Student: The target is Enhancer of rudimentary homolog, from Oomycota: MEYRKSKHTIILVQYTEDPNSRTYLDFESVNGAMDGVVKMYEAKLKQLNPSKRNITYDIQDLYNYIDSLADLSTLVLDLETKTYLPSGKEWIKKKIFQVLRNQAS

The starting binder is an antibody Fv: VH: QVQLVQSGAEVKKPGASVKVSCKASGYTFTKHAIHWVRQAPGQGLEWMGRIIPKYGLVKYAPRLQDRVTMTRDTSTSTVYMELSSLRSEDTAVYYCARRDDKTESMYWGQGTTVTVSS VL: DVVMTQSPLSLPVTLGQPASISCKSSQSVVESDGETRLHWFQQRPGQSPRRLIYKVSEKVSGVPDRFSGSGSGTDFTLKISRVEAEDVGVYYCMQMTIYTSTFGQGTRLEIK

Predicted complex (target, then binder):
Amino acid sequence: MEYRKSKHTIILVQYTEDPNSRTYLDFESVNGAMDGVVKMYEAKLKQLNPSKRNITYDIQDLYNYIDSLADLSTLVLDLETKTYLPSGKEWIKKKIFQVLRNQAS
Amino acid sequence: QVQLVQSGAEVKKPGASVKVSCKASGYTFTKHAIHWVRQAPGQGLEWMGRIIPKYGLVKYAPRLQDRVTMTRDTSTSTVYMELSSLRSEDTAVYYCARRDDKTESMYWGQGTTVTVSS
Amino acid sequence: DVVMTQSPLSLPVTLGQPASISCKSSQSVVESDGETRLHWFQQRPGQSPRRLIYKVSEKVSGVPDRFSGSGSGTDFTLKISRVEAEDVGVYYCMQMTIYTSTFGQGTRLEIK
């Protein structure tokens, strides 16, 4: 029995065409979930480059990673209606852009 | 108060590399991008690239992307800019800079002079 | 590559008279959020650059009222309504999107 006062956000991901690659992550905010998506890519980069201490990348690399996933979507709790609203890859890219834009300037 | 303190002047030969540091203080290091801008003697400003320290997310000027690398160390609140395959044209003052999100002004490092000569 | 072209490159002005600097981009500098990220910088002799104007027309805190920015599309203008001695320096337009950033060549403002 949990009461939520924040935009609880669930990320649904399928990494490959194999349905067994499906999983989910949940967060207490949309911004936290967008950080989680970026962290998924960073984890992939560390896996591919295990000897590198300091890995850097371009935002287009992150977008390409998102596009490479077989599926990626979010469910965001609407606090007014108490229902979860679904969004896909293009919404996620736009939201990540907004979060990063504030930091990039 | 926000400060960006850069490493000291460098003299390099053509073909070498240089790595300039920029140590940030007075703010939450991971909340703000750091830009690198250079200015050759008597010339205009050239944007080299930017790093978002929270993620290590970079963007480089297309003219420099094959030679420039920007990294960060969050434990020391320091960003680095490395330029390889140096040429005499790379002689310049190199600046790191950060936007002030409240006033929209800029904080600049003191500049690092890099001289490339044989 | 986004190229920012300024004119004139040299601008001698009589003290107290207006000055106008043009900046043209080779392509749109409007980002996907609808904002036009075109900025103006001033560099006085021997000093680090400072931002004067952000997002085409917004004044940075502490910038004198005699400075103004305008423009749309690919054409932008910085105006100084009455030039003062302290305005001597080089002025740069800059586009600053998440994908690229580019300075113009600079416009040197001098008192005749």

Where do they meet?

Tutor: The complexes are modeled and the binding outcomes predicted from them, so neither is measured. Binder residues carry HC or LC for heavy or light chain, and unprefixed residues are the target's. Numbering runs sequentially along each chain.

The second HC binding loop runs alongside the target loop from Arg53 to Asp58 and reaches helical residues Asp35, Val38, Ile59 and Leu100. The first HC loop holds the target's tail, Gln103 to Ser105, while the LC gathers around Phe97 and Arg101.

Student: With HC Ala33Gln/Leu57Gln in the first round, is binding tightened or loosened?

Tutor: Greatly loosened, by the prediction, with no reliable placement of the binder. HC Ala33 originally sits against Ala104, and HC Leu57 among Tyr57, Asp58, Ile59 and Leu100. Glutamine may crowd the first site and be too polar for the second, but the effects aren't separated.

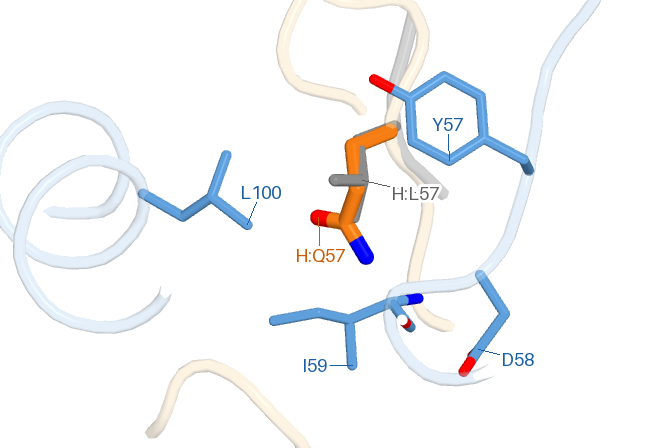
HC Leu57Gln beside target Tyr57, Ile59 and Leu100, with the old side chain gray, the new orange and target residues blue. In every panel, a dashed line is a polar contact in that particular model; the description keeps to bonds found in a majority of the models.

Student: Assume HC Gly56Pro/LC Met96Asp were introduced. Is binding predicted to drop?

Tutor: Yes, predicted to drop. HC Gly56 makes a backbone hydrogen bond with Tyr57, which disappears with proline, perhaps because proline is rigid and lacks an amide hydrogen. LC Asp96 keeps that position's backbone bond to Arg101.

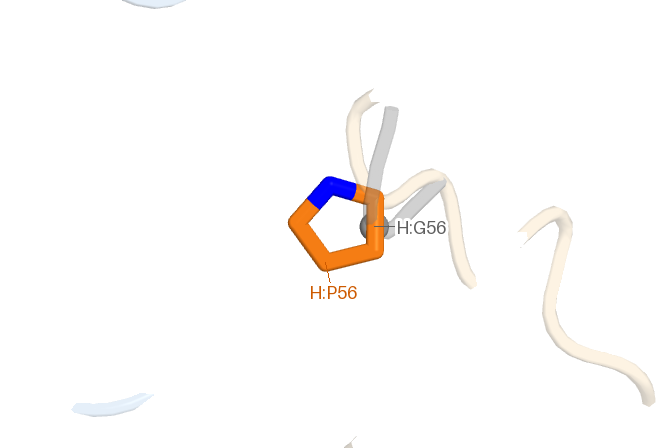
HC Gly56Pro, with the old binder laid onto the new pose.

Student: Does the HC Arg99Gln variant lose affinity?

Tutor: No, predicted affinity is about preserved. Either side chain rests against Ser105, so the positive charge seems dispensable. With nothing gained overall, the starting design stays.

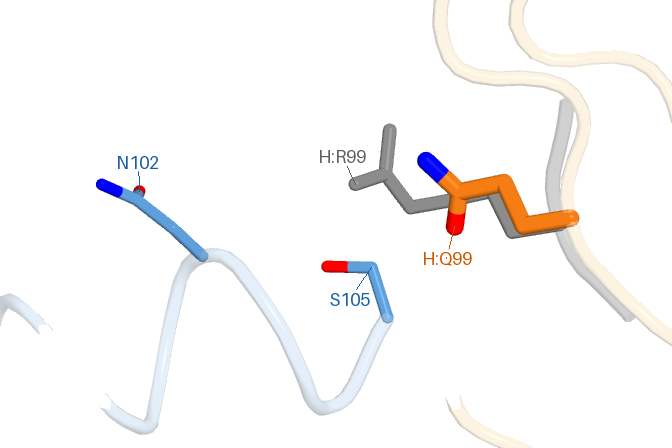
HC Arg99Gln near target Asn102 and Ser105.

Student: With HC Tyr55Ile/Gly56Gln, is binding tightened or loosened?

Tutor: Sharply loosened in the model, which finds no dependable pose. HC Tyr55 hydrogen-bonds to Asp35 while lying against Val38 and Leu100. Isoleucine cannot supply that bond, though the glutamine may also contribute.

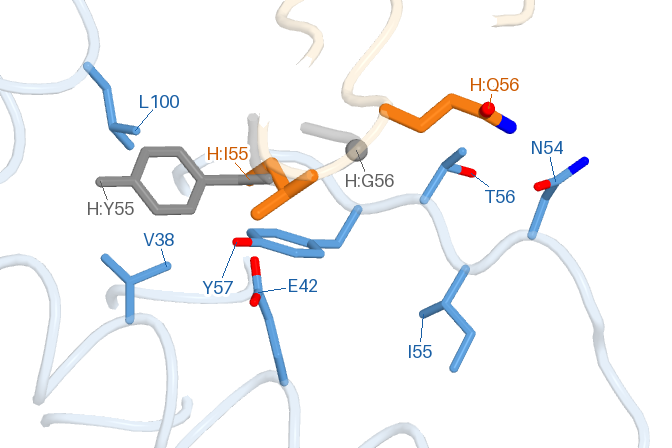
HC Tyr55Ile/Gly56Gln near target Val38, Tyr57 and Leu100.

Student: Assume HC Lys31Asn/Ala33Gln were introduced. Is binding predicted to drop?

Tutor: Yes, a drop is predicted. HC position 31 only grazes Gln103 either way. HC Gln33 bonds to the Ala104 backbone, but the backbone bond with Gln103 goes, and HC Arg50 and HC Ile52 leave Ala104. The larger side chain may displace the tail.

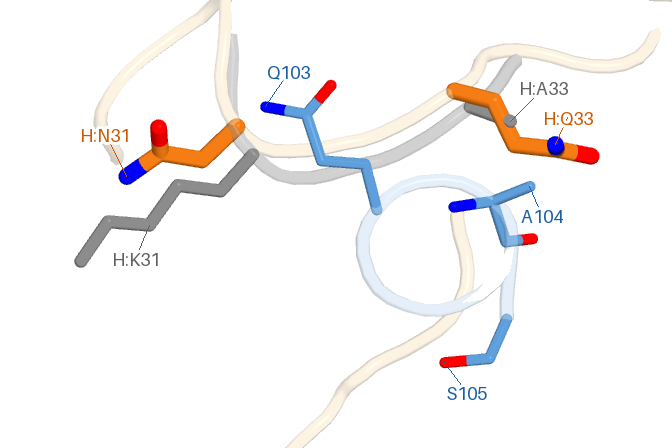
HC Lys31Asn/Ala33Gln beside target Gln103, Ala104 and Ser105.

Student: Does the HC Gly56Arg/LC Tyr99Leu variant lose affinity?

Tutor: No, it gains predicted affinity and becomes the best design so far. HC Arg56 keeps glycine's backbone bond with Tyr57, adds a bond to the Arg53 backbone and lies against Thr56. LC Leu99 only brushes Ile59, where tyrosine covers Ile59 and Tyr63. Arginine's reach along the target loop is a plausible benefit, but neither edit is tested alone.

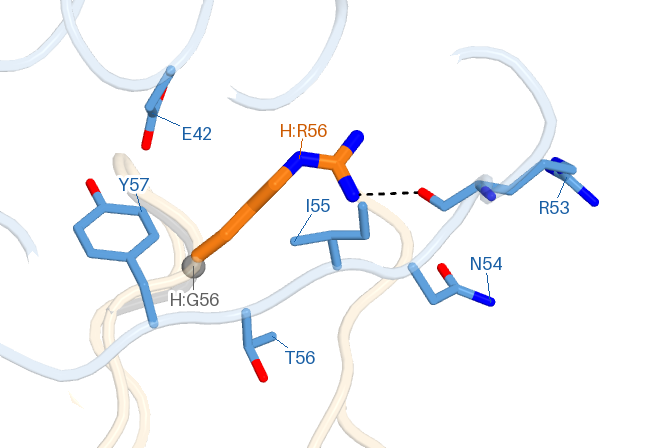
HC Gly56Arg beside target Arg53, Thr56 and Tyr57.

Student: With HC Tyr55Glu added to that design, is binding tightened or loosened?

Tutor: Much loosened, by the prediction, and no convincing complex forms. This lone edit removes the ring against Val38 and Leu100 and the hydrogen bond to Asp35. Glutamate probably covers those hydrophobic residues poorly and repels the aspartate.

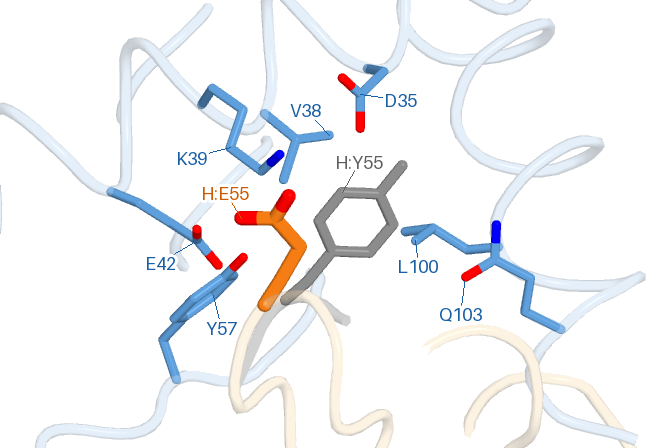
HC Tyr55Glu laid onto the earlier pose, near target Asp35, Val38 and Leu100.

Student: Assume HC Leu57Ile were introduced. Is binding predicted to drop?

Tutor: No, it's predicted to rise, and the edit is carried forward. Isoleucine keeps Tyr57 and Leu100 but gives up Ile59, while neighboring HC Arg56 gains contact with Glu42 and Ile55. Branching nearer the backbone may seat the loop better while keeping it hydrophobic.

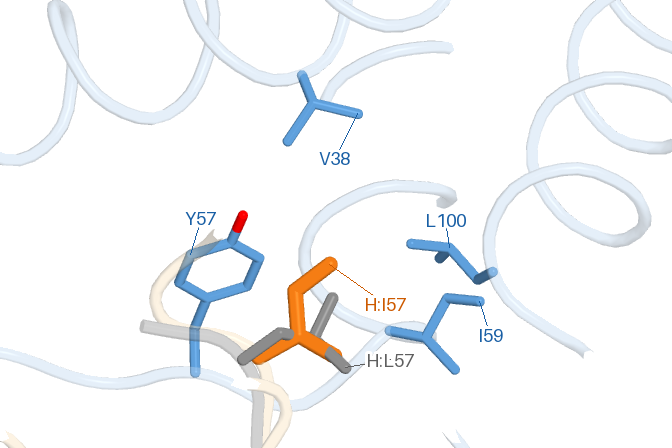
HC Leu57Ile among target Val38, Tyr57, Ile59 and Leu100.

Student: Does the variant combining HC Ile52Leu/Tyr55Val with LC Asp33Tyr/Ile98Tyr lose affinity?

Tutor: Yes, predicted affinity falls steeply, leaving no trustworthy pose. The edits remove the HC Tyr55 ring and the salt bridge from LC Asp33 to Arg101, and replace the isoleucines touching Leu100 and Ala104. Losing the tyrosine is a likely contributor, but the blame can't be divided.

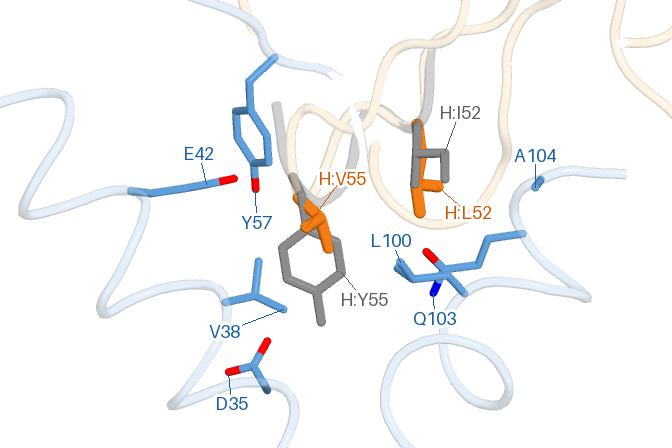
HC Ile52Leu/Tyr55Val laid onto the earlier pose, near target Asp35, Leu100 and Ala104.

Student: With HC His32Gln/Ile57Phe, is binding tightened or loosened?

Tutor: Greatly loosened, as modeled. HC position 32 stays at the fringe of the tail. HC Phe57 adds Asp58 and Ile59 to its contacts, yet HC Arg56 loses its backbone bond with Tyr57, and HC Ile52 leaves Leu100. The bulky ring may gain its contacts at its neighbors' expense.

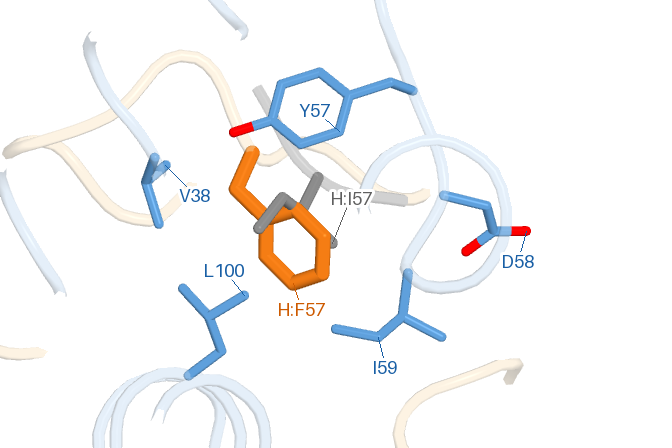
HC Ile57Phe among target Tyr57, Asp58, Ile59 and Leu100.

Student: Assume LC Arg37Tyr were introduced. Is binding predicted to drop?

Tutor: No, predicted to stay about level, so the edit isn't kept this round. Tyrosine still lies against Arg101 and removes a close pairing of positive charges, but LC Asp33 loses its salt bridge to Arg101. Those changes may cancel.

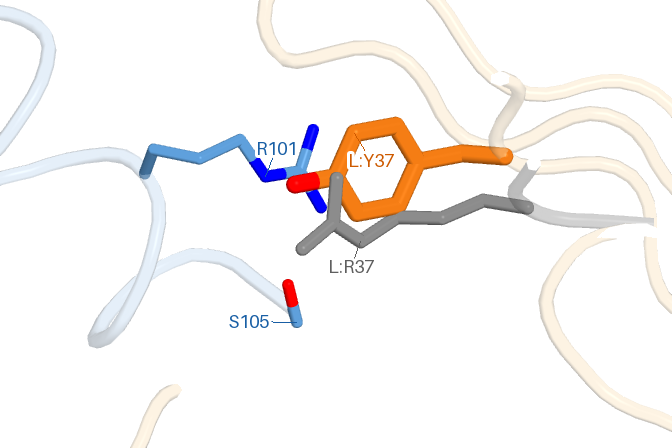
LC Arg37Tyr near target Arg101 and Ser105.

Student: Does the variant combining HC His35Phe/Tyr55Arg/Arg56Lys with LC Asp33Tyr lose affinity?

Tutor: Yes, a large loss is predicted, and its placement is uncertain. The replaced residues hold much of the site: HC His35 the tail backbone, HC Tyr55 the patch by Asp35, HC Arg56 the target loop, and LC Asp33 the charge of Arg101. No single cause can be picked out.

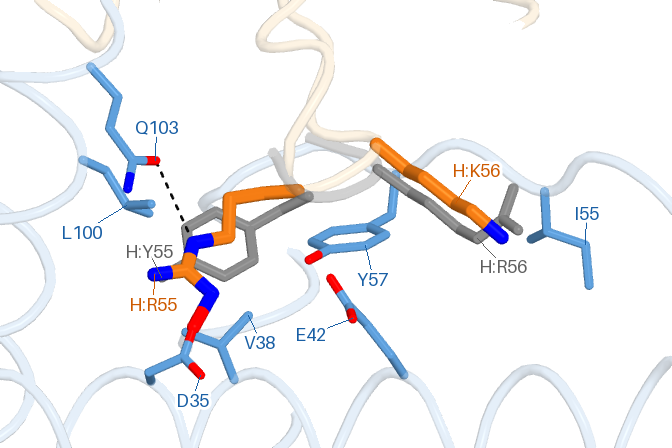
HC Tyr55Arg/Arg56Lys near target Asp35, Glu42 and Tyr57.

Student: With HC His35Met/Lys54Tyr, is binding tightened or loosened?

Tutor: Loosened, going by the model. HC Tyr54 keeps lysine's contact with Gln103 and adds hydrogen bonds to Asp35 and Lys39. However, HC Met35 loses histidine's bonds to the Ala104 and Ser105 backbone, which may outweigh that gain.

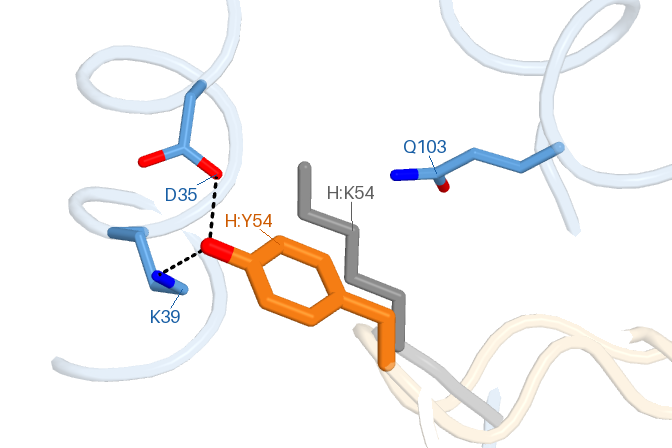
HC Lys54Tyr near target Asp35, Lys39 and Gln103.

Student: Assume HC Lys54Asn/Ile57Gln were introduced. Is binding predicted to drop?

Tutor: Yes, predicted to drop. HC Asn54 hydrogen-bonds to Asp35 and Gln103, where lysine simply rests on Gln103. HC Gln57 keeps Tyr57 but loses Leu100. New polar bonds apparently don't repay the lost hydrophobic contact, though the edits aren't separated.

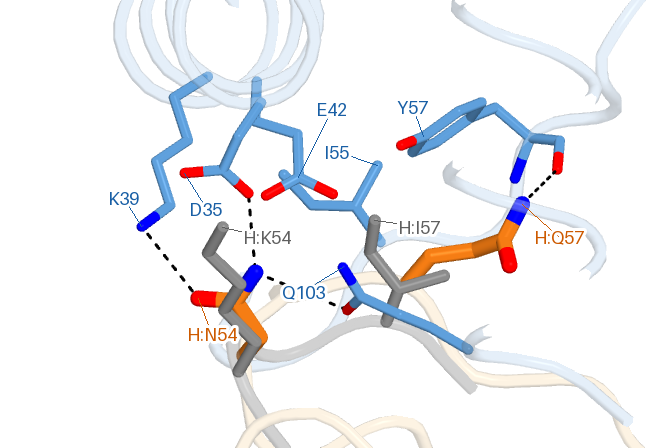
HC Lys54Asn/Ile57Gln near target Asp35, Tyr57 and Gln103, with the old binder laid onto the new pose.

Student: Does the HC Val58Trp/LC Ser32Asp variant lose affinity?

Tutor: Yes, much of its predicted affinity. HC Trp58 keeps valine's backbone bond with Tyr57 and adds contacts along Thr56 to Asp58. LC Asp32 loses serine's bond to Arg101 and meets Phe97, an unpromising partner for a charge. The contacts don't readily explain so large a loss.

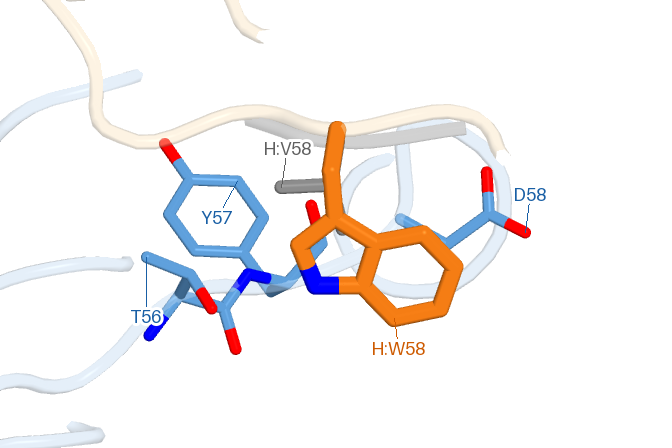
HC Val58Trp beside target Thr56, Tyr57 and Asp58.

Student: With HC Arg99Glu and LC Glu31Asp/Arg37Tyr/Ile98Leu, is binding tightened or loosened?

Tutor: Tightened, by the prediction, and all four edits join the best design so far. LC Asp31 bonds to Gln98 and forms a salt bridge with Arg101, which the glutamate only grazes. LC Tyr37 stays against Arg101 without the like charge. Meanwhile HC Glu99 lets go of Ser105, LC Leu98 retains just a light touch on Phe97, and HC Ala33 and HC His35 lose bonds to the tail. A less positive setting for Arg101 may explain the gain, but the credit belongs to the set.

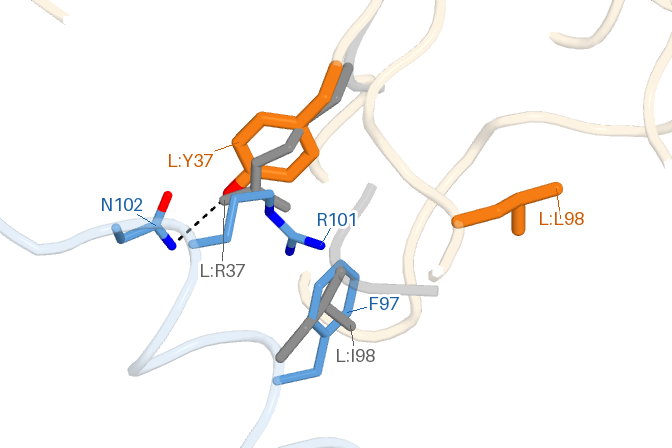
LC Arg37Tyr/Ile98Leu near target Phe97 and Arg101, with the old binder laid onto the new pose.

Student: Assume HC Lys31Thr/Val58Ile and LC Tyr37Gln/Thr97Asp were introduced. Is binding predicted to drop?

Tutor: Yes, predicted to drop sharply. HC position 31 remains peripheral, while HC Ile58 keeps the backbone bond with Tyr57 but loses the one with Ile59. Both LC positions lose hold of Arg101. Weakening both regions together may account for it.

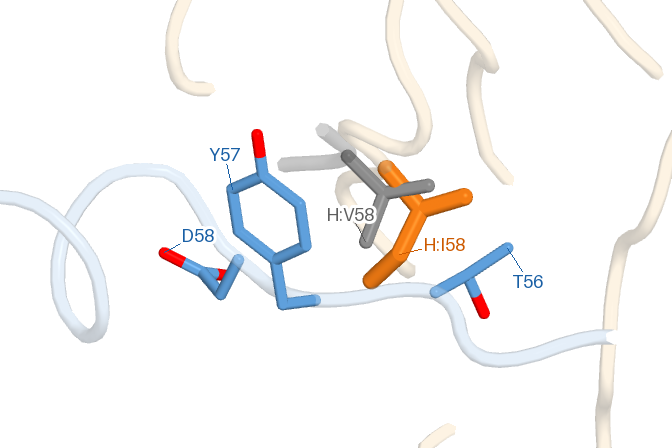
HC Val58Ile beside target Thr56, Tyr57 and Asp58.

Student: Does the HC Lys31Asp/Asp101Ser variant lose affinity?

Tutor: Yes, predicted affinity is lower. HC position 31 still only skims the tail, and HC Ser101 trades aspartate's contact with Ala104 for a faint one with Ser105. Elsewhere HC Arg50 leaves Phe97 and HC Ile57 leaves Val38, so the cost may be indirect.

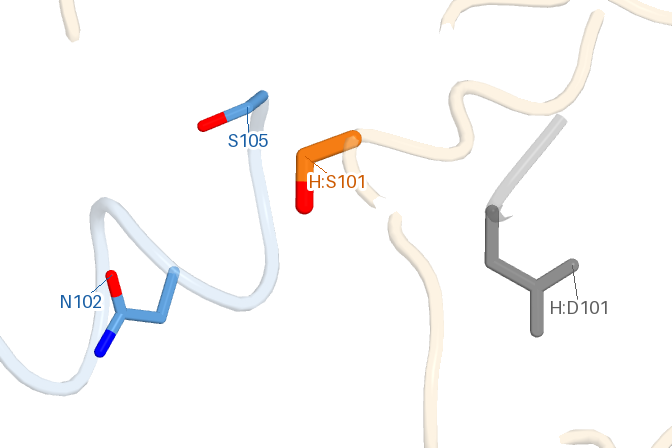
HC Asp101Ser near target Asn102 and Ser105, with the old binder laid onto the new pose.

Student: Which design is best overall?

Tutor: The one carrying HC Gly56Arg/Leu57Ile/Arg99Glu and LC Glu31Asp/Arg37Tyr/Ile98Leu/Tyr99Leu: VH: QVQLVQSGAEVKKPGASVKVSCKASGYTFTKHAIHWVRQAPGQGLEWMGRIIPKYRIVKYAPRLQDRVTMTRDTSTSTVYMELSSLRSEDTAVYYCAREDDKTESMYWGQGTTVTVSS VL: DVVMTQSPLSLPVTLGQPASISCKSSQSVVDSDGETYLHWFQQRPGQSPRRLIYKVSEKVSGVPDRFSGSGSGTDFTLKISRVEAEDVGVYYCMQMTLLTSTFGQGTRLEIK

It is predicted to bind far better than the start, with a confidently modeled interface.

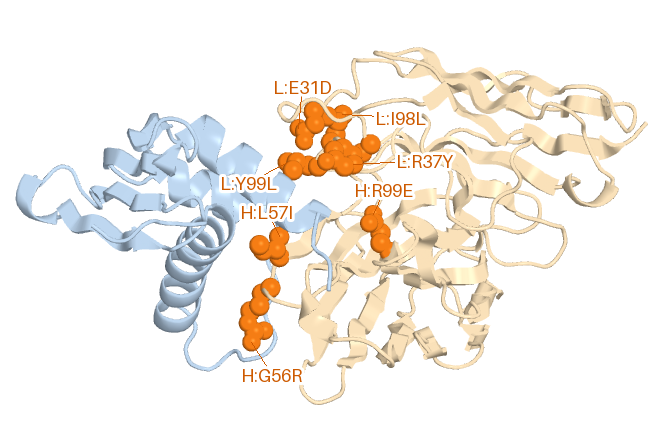
The final complex, with the target pale blue, the binder pale orange and side chains that differ from the start as orange spheres.

Student: So what does this target want from a binder?

Tutor: The predictions favor an interface built on HC positions 55 to 58. That means tyrosine at 55, bonding to Asp35 and covering Val38 and Leu100, and a medium hydrophobic side chain at 57, with isoleucine ahead of leucine. The favored design also has HC Arg56 and HC Val58 pairing their backbones with Tyr57, flanked by salt bridges from HC Lys54 to Asp35 and HC Lys59 to Asp58. On the LC, the predictions favor surrounding Arg101 with aspartates at 31 and 33, tyrosine at 37 and the backbone of 97.

The clearest thing to avoid is replacing HC Tyr55. With less certainty, because the edits come in combinations, the predictions disfavor glutamine at HC 33, proline at HC 56, polar or bulky residues at HC 57, larger ones at HC 58, and stripping Arg101 of its partners. Extra contacts at one position don't by themselves mean better predicted binding, so watch what the rest of the interface gives up.